The binder covers a patch of helices and loops on a flavin reductase-like domain-containing protein from Actinomycetes. Its first and third helices rest on a surface of leucines and glutamates, while its C-terminal tail reaches into a largely hydrophobic pocket. Every structure and outcome here is a computer prediction, and nothing has been measured.

Target: MDITALDPALAYKVLVGAVQPRPIAWVSTAAPDGTANLAPFSFFTVASREPATVLVSIGPKADGGVKDTLANVRATGDFVVNIASFDHHLAVSTSAATVAPEIDEFELAELTRVDSDVVRAPRVAEARLSIECRLFEEHQIGTDTVVYGTVLRVHAAEGVLDDTLRVDNDVLNPLGRLAGPWFAGPLTAIPEGWQAESTVTRG

Starting binder: NIVEEFLIALEYILEKLKDESDEFSEEIKELIREFMEDLRKSGGGISKEERAKYREKFVRIKVLFEEVLGDFDDFI

A model of the two together, with the target as the first chain:
């Protein structure tokens, strides 16, 4: 299949179905006046290990306008990536609703704001892992803007990190995104080299 | 008030569907109107369990709305 020969909407559909499961950046931001915003983004990954950097690609609004998340990042130079766990799936979907600007996503999803240590953007108290980021750079690729954030602080709930700073996958159990109205989860971690055990009949 | 927030969001969705007139779209608009009526009757003193049921119904409506538009939200 020649992707360059497809209508852009069809090429996009194939792309998001091929690139899955995707991690979700549940991004909280604040406007200069302090108004909080929360929305999920699934074009999210680690961009660099030194400096520790993540990226989040942000598309336009349906009308072509700039999403509030990107406007706030540009205005304040910071944002928080909250990691949603499987049990947050309803709250994530609720925060993703395309609604009038006066809607408070935290109130609609019944989520609690918590102040961050070094950035203006609040954290989601219910998230088991939150990452305070400073805007490092943005890069526009056609319709979308890739935001790079250097990592300044990581907040982890009790039990999320062990003594070696390894994430406990069962405790975090991050929610993943699939194409269309589908999530991936709950996750079952398998070790490298895992093989399914065969069923043995006992006589 | 969470009920008021739901009503604002649902009115927005209903407005976006105003020019959609096929059978599926009309069913969704009716579902939205019924949900808005239920929300108005409940007032502001609803239990945490009831609010969770309203959020589930709201999310289902959002997905149906996106289906009408042919453009599911991939979190972008």

Each trial mutates the running best, initially this starting binder.

## Trial 1: Both ends of the chain

What happens with I to K at position 2, D to L at position 73 and I to Y at position 76?

Result: The variant is predicted to bind far worse. Originally, binder I2 touches target L108 and E110, D73 hydrogen-bonds through its backbone to target R177, and I76 lies against target Y12 and F43. The mutant cannot be placed reliably, so its contacts offer no explanation.

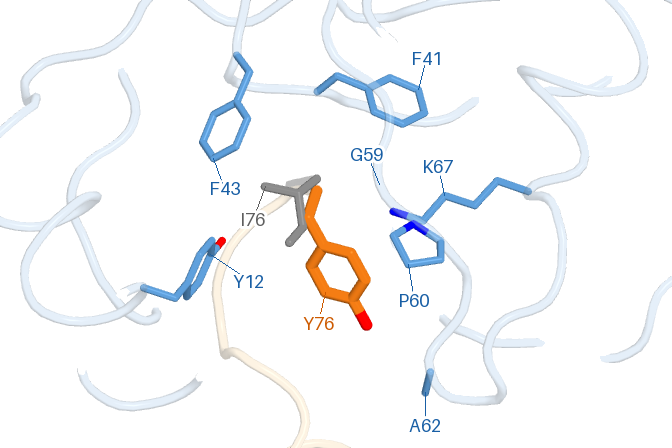
I to Y at position 76 near target Y12, F43 and K67, with the old side chain gray, the new one orange and target residues blue. Throughout, dashed lines are the polar contacts of just the one model drawn; the text counts only contacts that most of the models share.

## Trial 2: The third helix and tail

How does the binder fare with R to P at position 51, K to F at position 62 and F to E at position 72?

Result: It scores far below the running best. Proline, which tends to disrupt helices, gives up R51's salt bridge to target E110. In the tail, E72 loses the phenylalanine's contacts with target G180 and P181, while F62 still touches target A97. Either loss could matter.

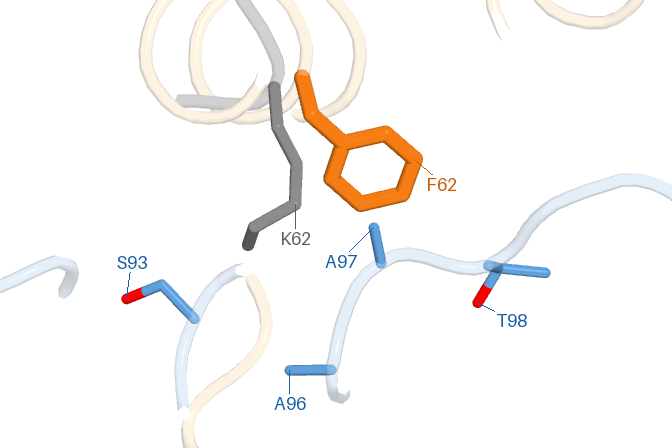
K to F at position 62 beside target S93, A96 and A97.

## Trial 3: Smaller side chains

What about V to S at position 63, F to L at position 72 and F to V at position 75?

Result: Predicted binding is much weaker. Beforehand, binder V63 and F72 meet target P181, and F75 fills the pocket lined by target I24, P40, F41, V92 and F183. No dependable pose emerges afterward, so lost hydrophobic packing is only a plausible cause.

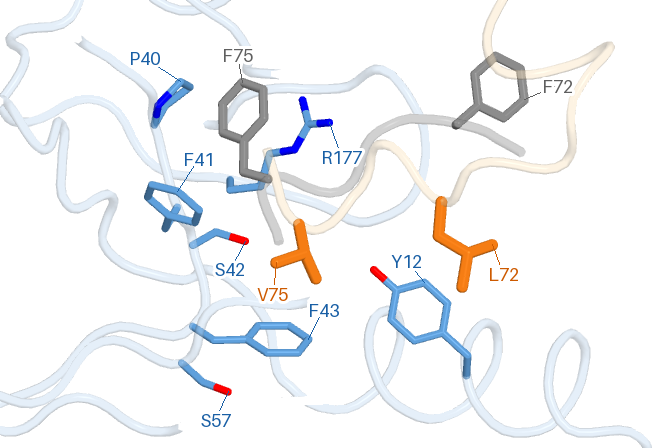
F to V at position 75 and F to L at position 72, with target P40, F41 and R177.

## Trial 4: The tail's aspartate pair

What follows from F to L at position 6, D to E at position 73 and D to H at position 74?

Result: The combination is predicted to diminish binding. Binder L6 still meets target L108, but E73 trades a backbone hydrogen bond to target R177 for contact with target Y12. H74 touches target G180 without D74's hydrogen bonds to target Y12, S42 and G180. These bonds may help position the tail.

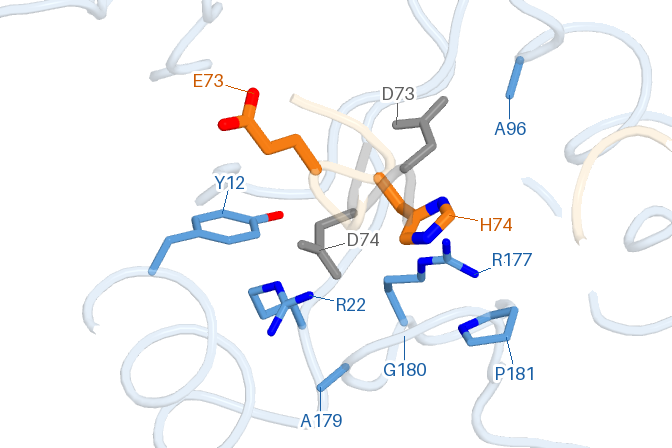
D to H at position 74 and D to E at position 73 among target Y12, R177 and G180.

## Trial 5: Either side of F75

How do D to E at position 74 and I to F at position 76 affect the tail?

Result: This variant scores below the running best. Binder F76 leaves the isoleucine's site by target Y12 and F43 for the pocket, where F75 loses contacts. E74 holds no lasting contact. The adjacent phenylalanines appear to compete for one site.

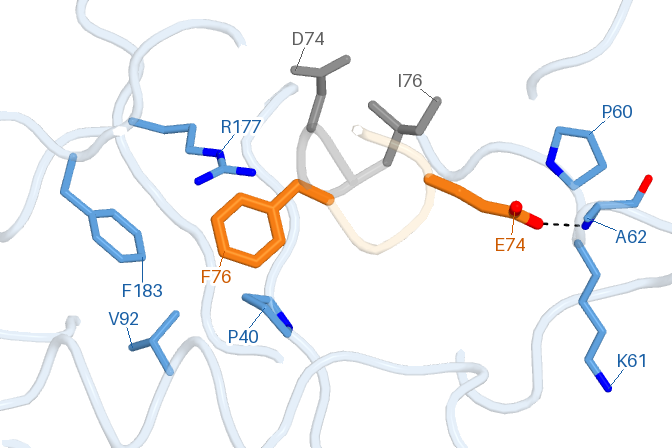
I to F at position 76 and D to E at position 74, with target P40, V92 and F183.

## Trial 6: Longer side chains

What comes of I to M at position 2, A to K at position 52 and D to E at position 74?

Result: Together they are predicted to boost binding, and all three enter the running best. With I76 in place, binder E74 keeps the aspartate's hydrogen bonds and also reaches target A179. M2 adds a backbone hydrogen bond to target E107, while K52 only grazes target L90. Glutamate's extra reach may help, though its contribution is not isolated.

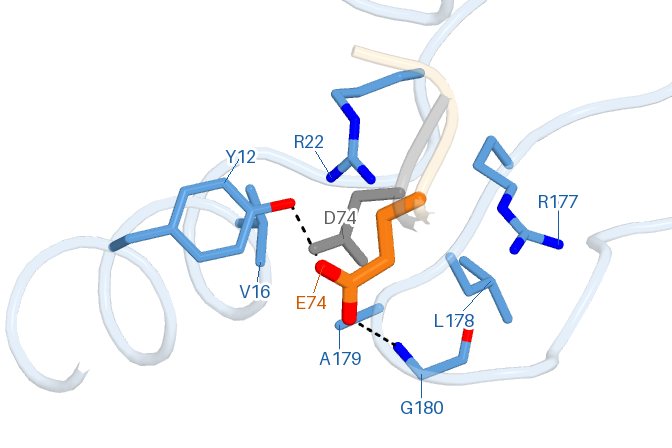
D to E at position 74 beside target Y12, A179 and G180.

## Trial 7: The termini and first helix

What is the effect of N to G at position 1, E to L at position 5 and I to F at position 76?

Result: Predicted binding is weaker. Binder position 1 stays peripheral, and L5 exchanges a hydrogen bond to target D104 for contact with target I103. F76 again enters the pocket, F75 moves against target Y12, and E74 loses its bond to target S42. The displaced tail is a likely cause.

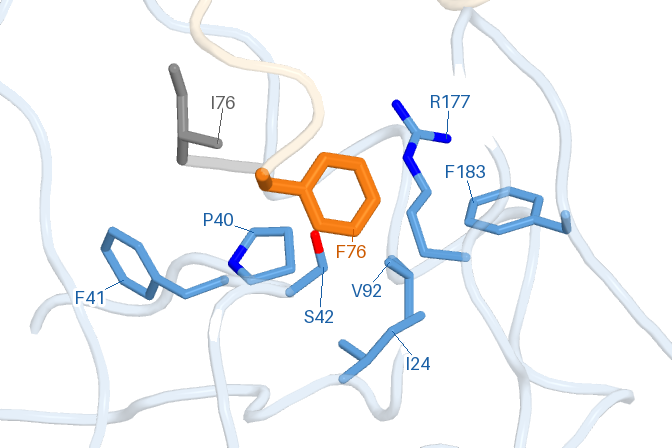
I to F at position 76 among target I24, P40, F41 and F183.

## Trial 8: Moving the ring

What if E to A at position 5 accompanies F to L at position 75 and I to F at position 76?

Result: The design is predicted to bind much worse. Binder F76 takes the pocket without F75's backbone hydrogen bonds to target S42, L75 finds no stable partner, and A5 makes only glancing contact. Filling the pocket from the next position seems a poor substitute.

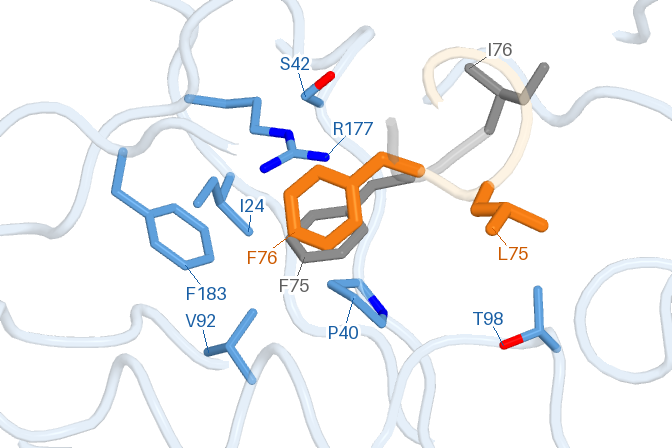
F to L at position 75 and I to F at position 76 near target P40, S42 and F183, with the old binder overlaid on the new pose.

## Trial 9: Two charged positions

Where do R to L at position 55 and D to E at position 71 leave the design?

Result: It scores below the running best. On the third helix, L55 still touches target T94 and A109 but loses target L90 and the salt bridge to target E110. Neither acid at binder position 71 engages the target steadily, making the missing arginine the likelier explanation.

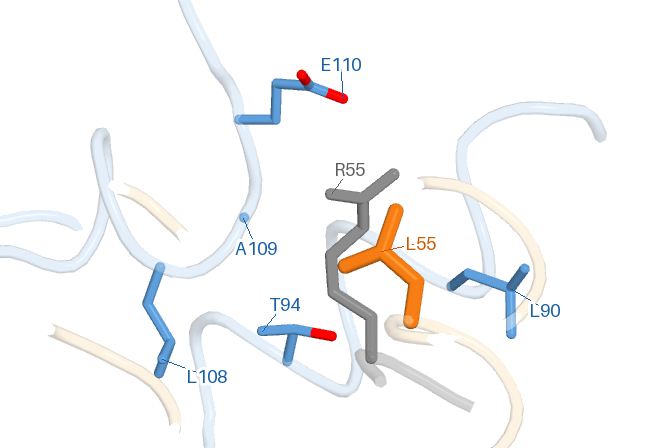
R to L at position 55 facing target L90, T94 and E110.

## Trial 10: An alanine and a tyrosine

What do I to A at position 8 and F to Y at position 75 do?

Result: They are predicted to diminish binding sharply. Binder A8 largely gives up the isoleucine's contacts with target E102 and I103. Y75 retains target P40 and A96 but loses the remaining pocket contacts and the bonds to target S42. Its hydroxyl may be hard to bury there.

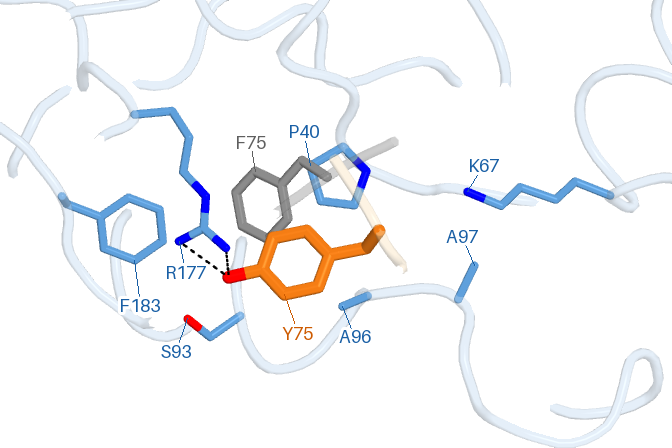
F to Y at position 75 near target P40, A96 and F183.

## Trial 11: Three nonpolar replacements

How about I to V at position 8, R to L at position 55 and F to M at position 75?

Result: Predicted binding is far weaker. Binder V8 keeps target I103, but L55 again lacks the salt bridge. M75 preserves the backbone bonds to target S42 while its side chain turns toward target F43, S57, I58 and G59. A flexible chain may match the pocket less well than a flat ring.

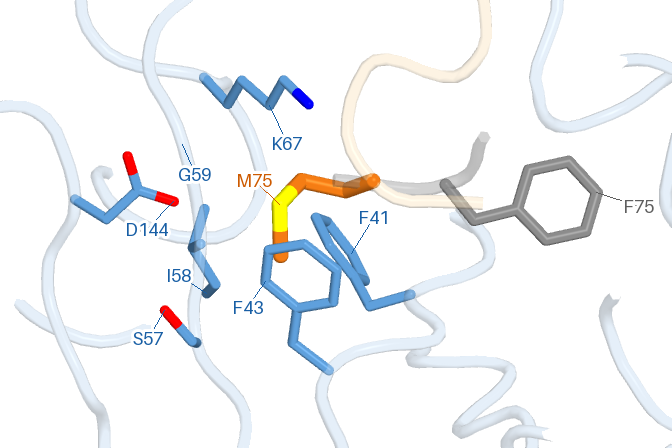
F to M at position 75 beside target F43, S57, I58 and G59.

## Trial 12: Neighboring leucines

What happens with E to L at position 5, F to L at position 6 and D to E at position 71?

Result: The variant is predicted to bind better and becomes the running best. Binder L5 lies against target I103, E107 and L108, and L6 maintains contact with target L108. Replacing an acid near target E107 plausibly eases repulsion while adding hydrophobic contact. E71 still has no steady partner, and no mutation can be credited alone.

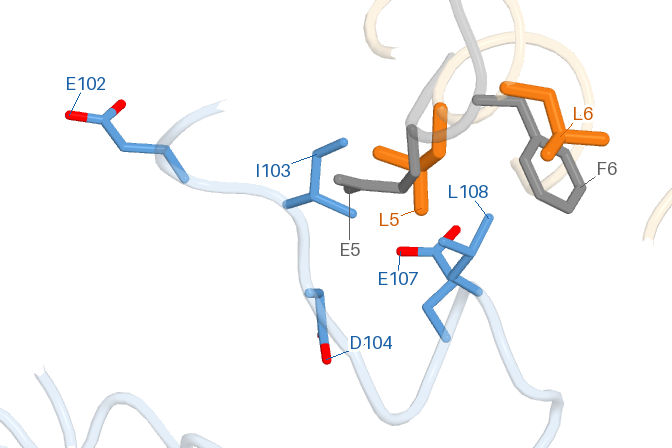
E to L at position 5 and F to L at position 6 against target I103, E107 and L108.

## Trial 13: A glycine and a tyrosine

How does the design respond to N to G at position 1 and F to Y at position 72?

Result: It scores above the running best, so both mutations are carried forward. Binder Y72 meets target G180 and P181 just as phenylalanine does, and G1 loses a backbone hydrogen bond to target E107. These contacts do not explain the gain.

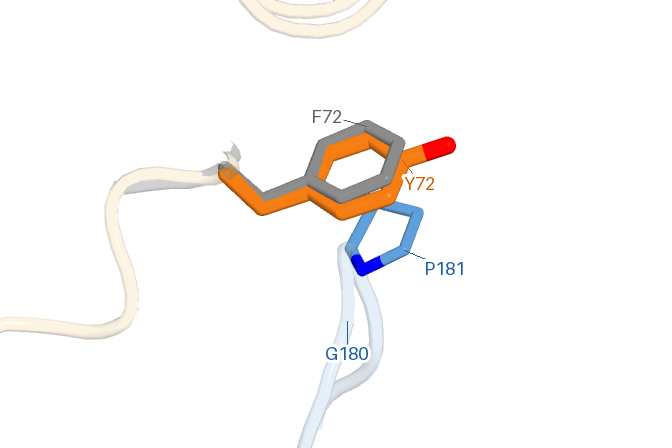
F to Y at position 72 beside target G180 and P181.

## Trial 14: More rings in the tail

What comes of D to Y at position 73 and I to F at position 76?

Result: The pair is predicted to diminish binding. The pose shifts, with binder F76 once more in the pocket. Y73 touches target A62 instead of bonding to target R177, and Y72 leaves target G180 and P181. Again, the terminal phenylalanine seems to pull the tail out of register.

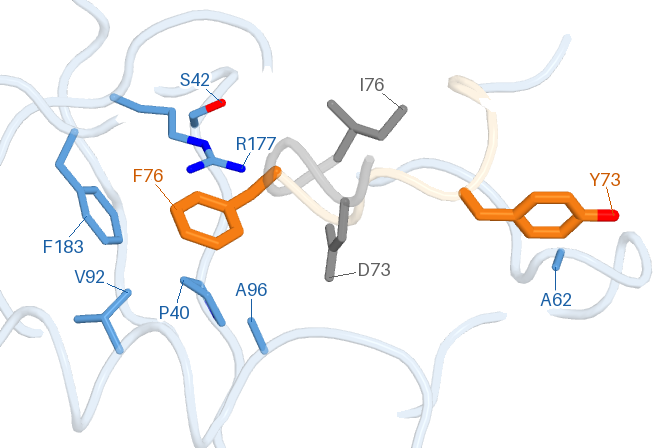
I to F at position 76 and D to Y at position 73, with target P40, A62 and R177.

## Trial 15: Two helices and the tail

What follows from Y to W at position 12, R to V at position 55 and I to L at position 76?

Result: The variant scores far below the running best. Binder W12 keeps target V99 and A100 but loses target P101. V55 holds only target L90, forfeiting the salt bridge. L76 stays by target Y12 and F43 without the backbone bond to target G59. These losses may add up.

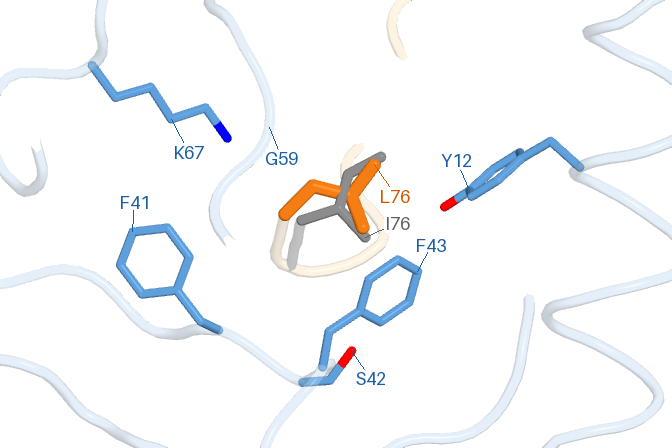
I to L at position 76 near target Y12, F43 and G59.

## What this target wants

The overall best comes from trial 13 and is predicted to bind far better than the start. Its new residues are G1, M2, L5, L6, K52, E71, Y72 and E74.

Final binder: GMVELLLIALEYILEKLKDESDEFSEEIKELIREFMEDLRKSGGGISKEERKKYREKFVRIKVLFEEVLGEYDEFI

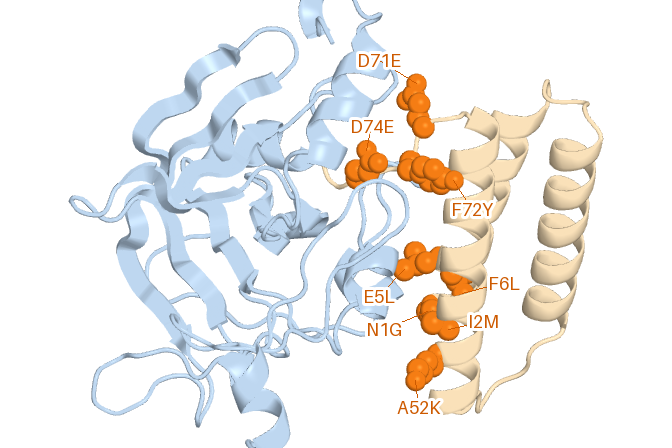
The final complex, with the target pale blue, the binder pale orange and side chains that differ from the start as orange spheres.

The predictions favor a precisely seated tail, with phenylalanine at position 75 filling the pocket and bonding through its backbone to target S42, and isoleucine at 76 against target Y12 and F43. They also favor an acid at 74 to hydrogen-bond with target Y12 and G180, aspartate at 73, and an aromatic ring at 72 over target P181.

On the binder's helices, the preferred pattern is leucine at 5 and 6 and isoleucine at 8 against target I103 and L108, tyrosine at 12 by target V99, and arginines at 51 and 55 paired with target E110.

Because the mutations come in groups, these individual preferences are inferences. Still, every variant that replaces F75, I76 or either arginine is predicted to bind worse. A phenylalanine at 76 is a particular one to avoid, since it repeatedly claims the pocket at the expense of its neighbors' contacts.